The target is a YgiT-type zinc finger domain-containing protein from Cyanophyceae: MKNQKCPTCQGELETKQIEKMLKGGNNTAVIHVEAEVCSKCGEKLYKPDVVSQFTQIRAKLRNQQTEDFQVIGQSFRISV

The starting binder is a nanobody, numbered sequentially along its chain: QVQLQESGGGLVQPGGSLRLSCSASGSTSSIVVLGWYRQALGKQRELVANIRSSGFRYYIDSVKGRFTISRDNAKNMVYLQMNSLKPEDTAVYFCNAVARVGPGSSEYESYWGQGTQVTVSS

Predicted complex (target, then binder):
Amino acid sequence: MKNQKCPTCQGELETKQIEKMLKGGNNTAVIHVEAEVCSKCGEKLYKPDVVSQFTQIRAKLRNQQTEDFQVIGQSFRISV
Amino acid sequence: QVQLQESGGGLVQPGGSLRLSCSASGSTSSIVVLGWYRQALGKQRELVANIRSSGFRYYIDSVKGRFTISRDNAKNMVYLQMNSLKPEDTAVYFCNAVARVGPGSSEYESYWGQGTQVTVSS
């Protein structure tokens, strides 16, 4: 049972699904994960297994092991 | 990863005292907040007190003047001295640690102990 206060401002936390961008090498992935989010300051609090998942995904991105990922768009470098 | 172990709970008379201890092990250098929560039967868990790595301490109003949180950084310990105990302090007390995911990150991990029962009854 967890009813935690914000580590920064002591504000109330709300459990939400959030969109997280993860980068590795030249790849970016988007994942939706559960987090507790402070309604006052926006800081995010995760369970340790969620953070472990981020680490694993970043490693797959760095190693170009993305065959199981769904392509959702393109990114461009602009030469100026 | 952080592991937390509480001790010091028990049965005590009203007006008595107990000292709760929590040992933190593992990746303790990333901890930014250590604290105590409690959950009475049939109620939501509530914050009791916490202490930041800066030394700043916070207490809920119902325990101010009676409870004191402290830490020993060399031993990775956090303590809750509970004086003038009342029947309404009866609860399971949980140690909590909040660790920063990485240097400068605005993202945190939360860790909990198993809890220790405190019972205040005549």
């Amino acid at each position: 049972m967890k009813n935690q206060k914000c580590p920064t401002c002591q504000g109330e936390l709300e459990t939400k699904q959030i969109e997280k961008m993860l980068k590795g090498g030249n790849n970016t992935a988007v994942i939706h994960v559960e987090a507790e989010v402070c309604s006052k300051c926006g800081e995010k609090l995760y369970k340790p297994d969620v953070v472990s998942q981020f680490t694993q995904i970043r490693a797959k991105l760095r190693n170009q092991q993305t065959e199981d990922f769904q392509v959702i768009g393109q990114s461009f470098r602009i030469s100026v | 990863q952080v592991q937390l172990q509480e001790s010091g709970g028990g049965l005590v008379q009203p007006g008595g005292s107990l000292r709760l201890s929590c040992s933190a092990s593992g990746s303790t250098s990333s901890i930014v907040v250590l604290g105590w929560y409690r959950q009475a039967l049939g109620k939501q868990r509530e914050l009791v007190a916490n202490i930041r790595s800066s030394g700043f301490r916070y207490y809920i109003d119902s325990v101010k003047g009676r409870f004191t949180i402290s830490r020993d950084n060399a031993k990775n310990m956090v303590y809750l001295q509970m004086n003038s105990l009342k029947p309404e302090d009866t609860a399971v007390y949980f140690c909590n640690a909040v660790a920063r995911v990485g240097p400068g990150s605005s993202e945190y991990e939360s860790y909990w102990g198993q809890g220790t029962q405190v019972t205040v009854s005549s």

The target site combines strand residues (Lys20 and Gly42 to Tyr46), helical residues (Pro48, Val51 and Ser52) and loop residues, including Gln4 and Pro7.

All structures and outcomes here are inferred by computation, not measured. Each trial alters the best design so far, called the template. The first template is the starting nanobody, which has no reliable placement on the target.

## Trial 1: positions 96 and 109

With alanine in place of Asn96 and asparagine in place of Glu109, the binder is predicted to bind less tightly. Neither version has a dependable pose, so contacts cannot explain the effect of these CDR3 replacements.

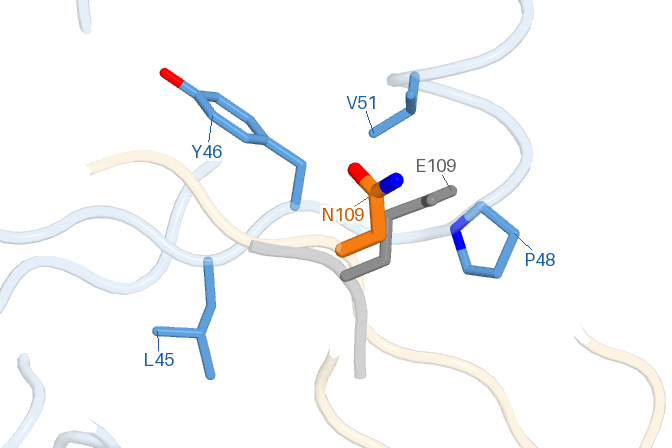
Asparagine (new, orange) in place of Glu109 (old, gray), with target Leu45, Tyr46, Pro48 and Val51 (blue). The close-ups each come from a single predicted structure, whose polar contacts are dashed; some don't hold up in repeat predictions, and the text doesn't count them.

## Trial 2: four CDR3 positions

Leucine in place of both Asn96 and Glu107, tyrosine in place of Ser106 and isoleucine in place of Ser110 bring a predicted loss in affinity. Despite the added hydrophobic surface, the pose stays uncertain and offers no explanation.

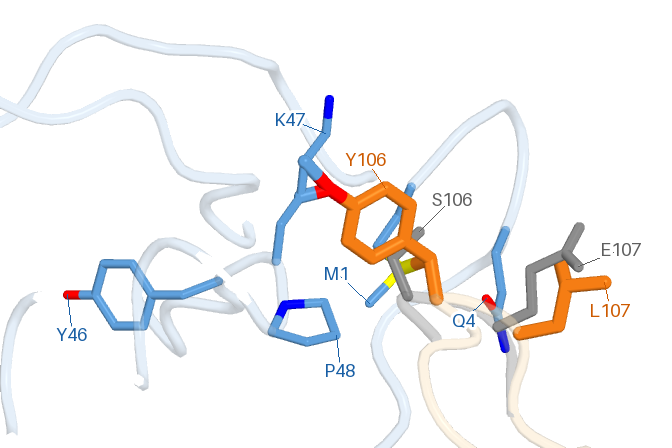
Tyrosine for Ser106 and leucine for Glu107, the old binder overlaid on the new pose, with target Gln4, Tyr46 and Pro48.

## Trial 3: position 110

With valine in place of Ser110, the modelled interface is far more stable, and this design becomes the template. A definite pose emerges, in which Val110 rests against target Met1, Gln4 and Leu45 and forms a backbone hydrogen bond with target Tyr46. Valine is nonpolar and favors extended backbones, so it probably both covers the leucine and helps CDR3 pair with the target strand.

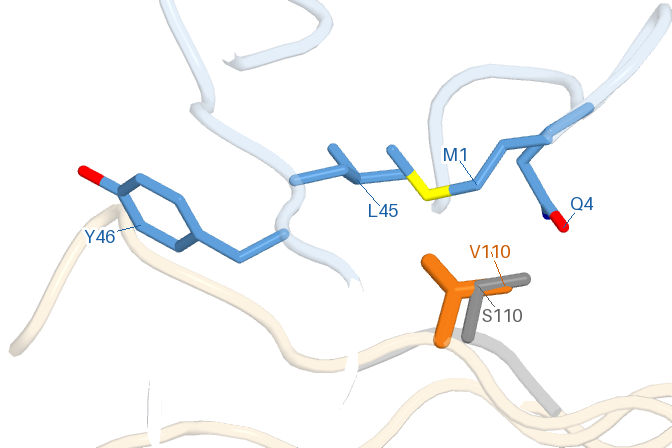
Valine for Ser110, with target Met1, Gln4, Leu45 and Tyr46.

## Trial 4: positions 52 and 109

The change is lysine in place of Arg52 and alanine in place of Glu109. The predicted hold is tighter, and both carry forward. In CDR2, Lys52 keeps arginine's hydrogen bond to the target Thr8 backbone. Ala109 only grazes target Tyr46 and Val51, whereas glutamate lay against Pro48 and Val51. Removing a charge from that nonpolar patch may help, though neither replacement is tested alone.

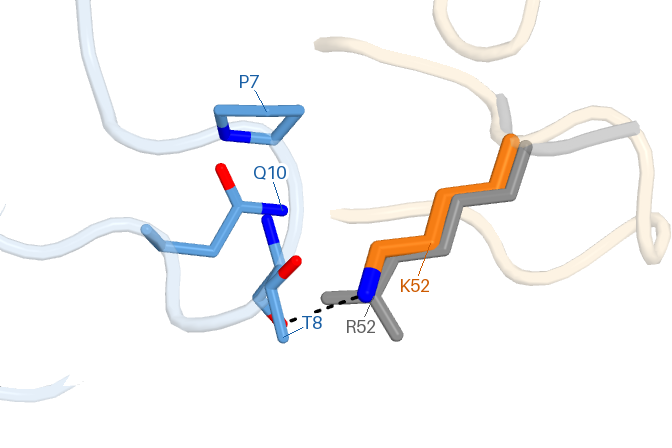
Lysine for Arg52, with target Pro7, Thr8 and Gln10.

## Trial 5: positions 106 to 108 and 111

With glycine in place of Ser106, tyrosine of Glu107, phenylalanine of Tyr108 and leucine of Tyr111, the binder is predicted to fall far below the template. Positions 106 and 108 lose their backbone bonds to target Lys44, 107 loses its salt bridge to target Lys20, and 108 its hydrogen bond to target Glu43. Wider packing by Tyr107 apparently cannot make up for this polar network.

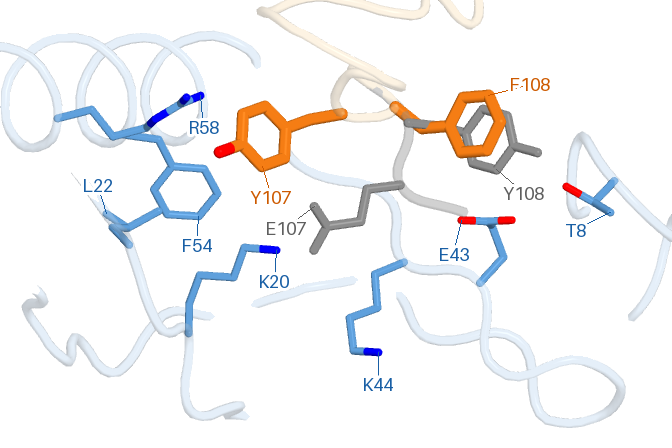
Phenylalanine for Tyr108 and tyrosine for Glu107, with target Lys20, Glu43, Lys44 and Phe54.

## Trial 6: position 53

By prediction, aspartate in place of Ser53 likely has no real effect on binding, and the template stands. Neither residue at this CDR2 position makes lasting contact with the target.

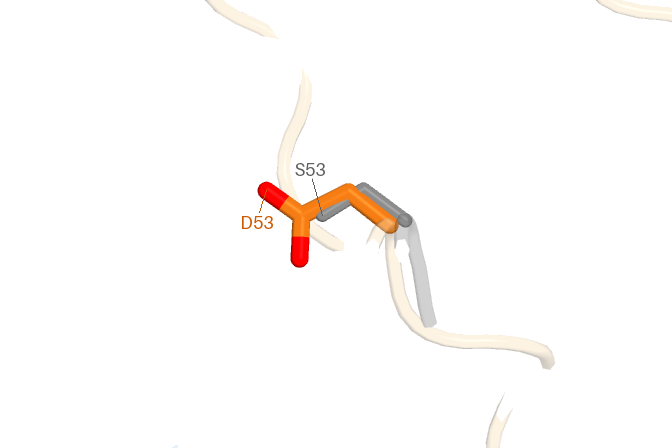
Aspartate for Ser53, with no target residue near enough to draw.

## Trial 7: positions 52, 101, 107 and 110

With tyrosine in place of Lys52, asparagine of Val101, tryptophan of Glu107 and threonine of Val110, the binder is expected to bind far less tightly. It can no longer be placed reliably. Losing Glu107's salt bridge and Val110's wholly nonpolar side chain may contribute, but the effects cannot be separated.

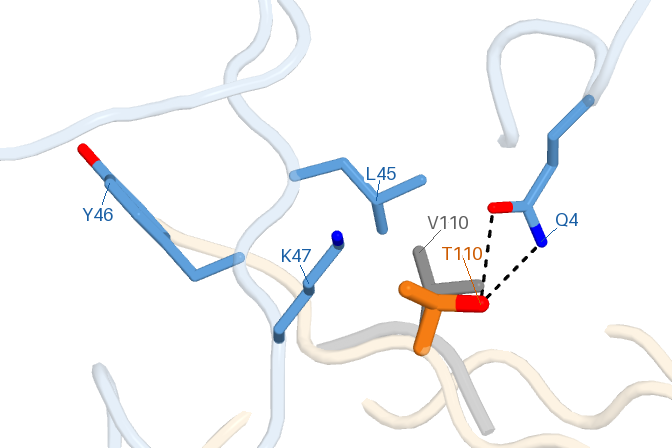
Threonine for Val110, with target Gln4, Leu45, Tyr46 and Lys47.

## Trial 8: position 106

The prediction for aspartate in place of Ser106 is a loss in affinity. Serine's backbone bond to target Lys44 gives way to glancing contact with Glu43 and Lys44, and binder Glu107 loses its hydrogen bond to target Tyr46. Repulsion from Glu43 may loosen the strand pairing.

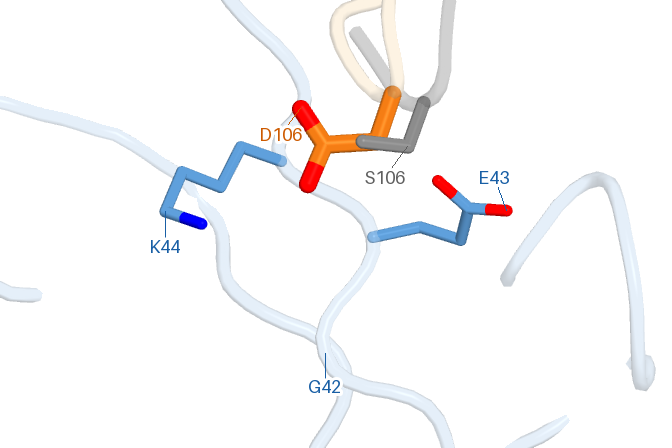
Aspartate for Ser106, with target Gly42, Glu43 and Lys44.

## Trial 9: positions 33 and 34

With isoleucine in place of Val33 and methionine in place of Leu34, both in CDR1, the modelled interface is less stable. Ile33 meets target Pro7 as valine did, and position 34 still makes no steady contact. The cost may be indirect, since binder Asn50 loses its hydrogen bond to target Gln10.

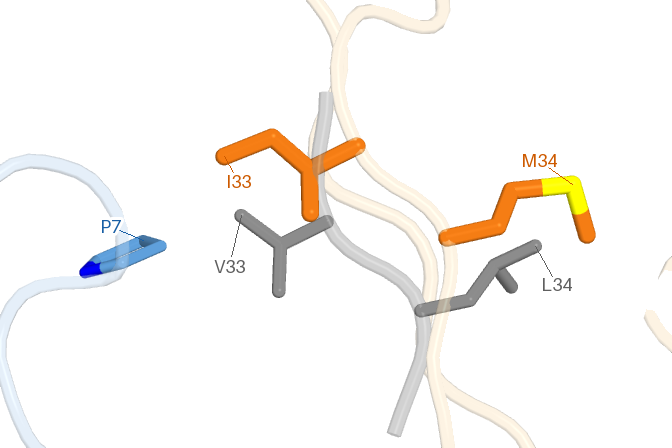
Isoleucine for Val33 and methionine for Leu34, with target Pro7.

## Trial 10: positions 106 and 110

Glutamate in place of Ser106 and alanine in place of Val110 loosen the predicted hold. Their backbone bonds to target Lys44 and Tyr46 disappear, and Ala110 reaches target Gln4 but no longer Leu45. An acid beside target Glu43 again looks unfavorable, and alanine may be too small.

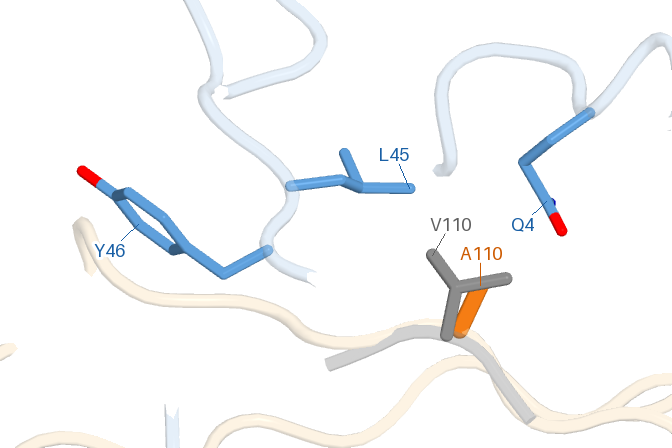
Alanine for Val110, with target Gln4, Leu45 and Tyr46.

## Trial 11: positions 106 and 110 again

With tyrosine in place of Ser106 and threonine in place of Val110, the binder is predicted to underperform the template. Both backbone bonds survive, and Thr110 hydrogen-bonds to target Gln4, while binder Tyr37 loses its own bond to that residue. Threonine has valine's shape, but its hydroxyl may suit target Leu45 less well. Tyr106, now against target Glu43, could also be responsible.

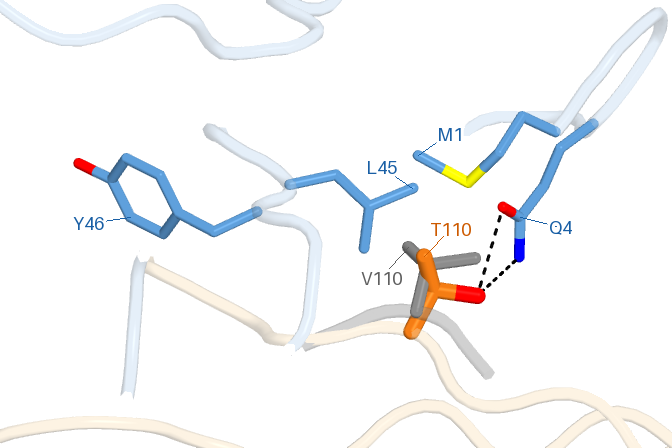
Threonine for Val110, with target Met1, Gln4, Leu45 and Tyr46.

## Trial 12: positions 33, 56, 99 and 101

As modelled, isoleucine in place of Val33, glutamate in place of both Phe56 and Ala99, and leucine in place of Val101 likely enhance binding. All four enter the template. Where Val101 only brushed target Val51, the longer Leu101 lies against both Tyr46 and Val51. Ile33 stays on target Pro7, and neither glutamate makes steady contact. The added nonpolar packing is a plausible but unisolated cause, and the gain comes although binder Asn50 and Lys52 lose their hydrogen bonds to the target.

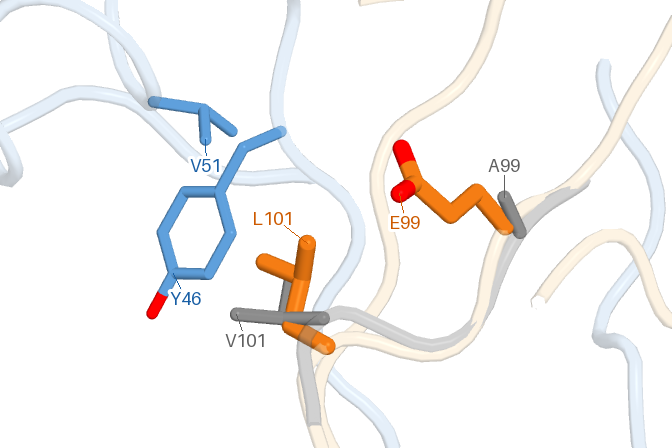
Leucine for Val101 and glutamate for Ala99, with target Tyr46 and Val51.

## Trial 13: positions 96, 107, 109 and 110

With tyrosine in place of both Asn96 and Ala109, leucine in place of Glu107 and serine in place of Val110, the binder is predicted to bind far less tightly. No dependable pose remains. The replacements remove the side chains that bonded to target Gln4 and Lys20 and reverse trial 3, which alone might account for much of the loss.

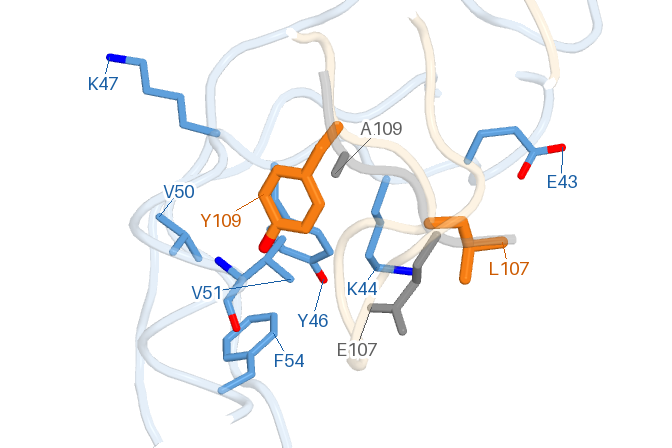
Leucine for Glu107 and tyrosine for Ala109, overlaid on the earlier pose, with target Lys44, Tyr46, Val51 and Phe54.

## Trial 14: position 109

Valine in place of Ala109 makes no real difference to predicted affinity, so alanine stays. Valine settles against target Pro48 and Val51, where alanine made little contact, but more packing here apparently adds little.

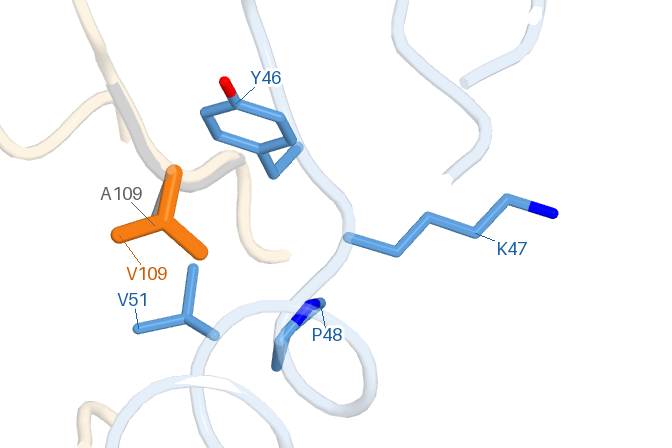
Valine for Ala109, with target Tyr46, Pro48 and Val51.

## Trial 15: positions 96 and 101

With aspartate in place of Asn96 and threonine in place of Leu101, the computed interface is far less stable. Target Gln4 loses its hydrogen bonds from binder position 96 and Tyr37, while Thr101 keeps contact with target Val51 but not Tyr46. A poorly accommodated charge, reduced nonpolar cover or both could be the cause.

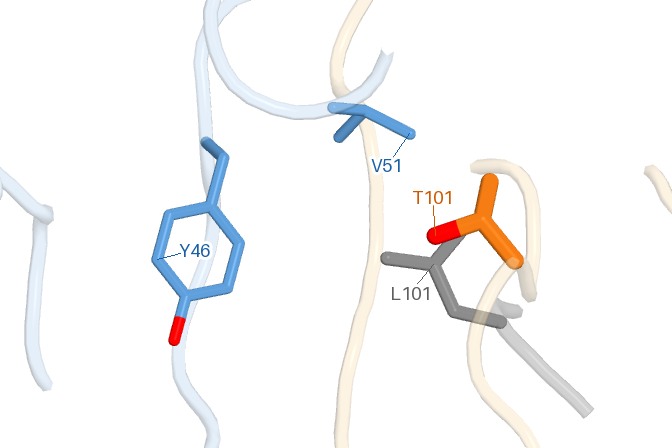
Threonine for Leu101, with target Tyr46 and Val51.

## Trial 16: position 102

Alanine in place of Gly102 leaves the predicted hold neither tighter nor looser, and glycine is retained. Neither residue engages the target steadily, so the added methyl group seems merely tolerated.

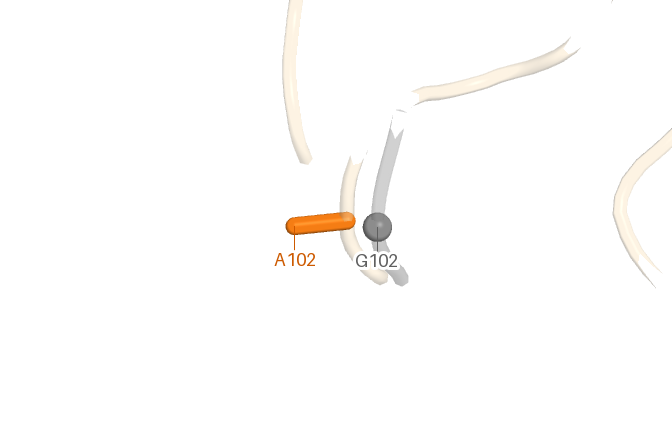
Alanine for Gly102, with no target residue within drawing range.

## Trial 17: positions 106 and 107

With arginine in place of Ser106 and lysine in place of Glu107, the binder is predicted to trail the template by a wide margin. Arg106 keeps the backbone bond to target Lys44 and adds a salt bridge to target Glu43. Lys107, however, loses the hydrogen bond to target Tyr46 and sets a positive charge beside target Lys20, glutamate's former partner. That reversal probably outweighs arginine's new contacts.

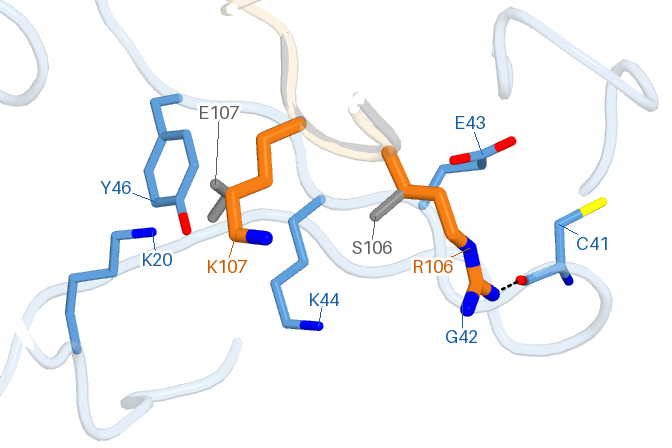
Lysine for Glu107 and arginine for Ser106, with target Lys20, Glu43, Lys44 and Tyr46.

## What the predictions favor

The best design is that of trial 12, predicted to bind far better than the start: QVQLQESGGGLVQPGGSLRLSCSASGSTSSIVILGWYRQALGKQRELVANIKSSGERYYIDSVKGRFTISRDNAKNMVYLQMNSLKPEDTAVYFCNAVERLGPGSSEYAVYWGQGTQVTVSS

Its replacements are Ile33, Lys52, Glu56, Glu99, Leu101, Ala109 and Val110.

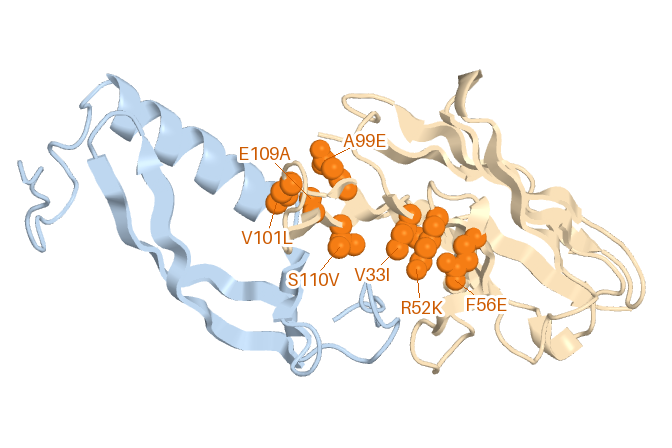
The final complex, with the target pale blue, the binder pale orange and side chains that differ from the start as orange spheres.

The predictions favor a CDR3 that pairs with the target strand, through backbone bonds from binder Ser106, Tyr108 and Val110 to target Lys44 and Tyr46. The clearest preference is for nonpolar, branched valine at 110, against target Leu45.

Combined replacements suggest, less directly, an acid at 107 for target Lys20, tyrosine at 108 against target Pro7, Glu43 and Leu45, and leucine at 101 over target Tyr46 and Val51. They also favor neutral Asn96, which joins framework Tyr37 in hydrogen bonding to target Gln4. Serine suits 106, and either alanine or valine serves at 109.

The predictions argue against an acid at 106, a positive charge at 107, and small or polar residues at 110. In these trials, new side-chain contacts do not compensate for broken strand pairing or a lost salt bridge to target Lys20.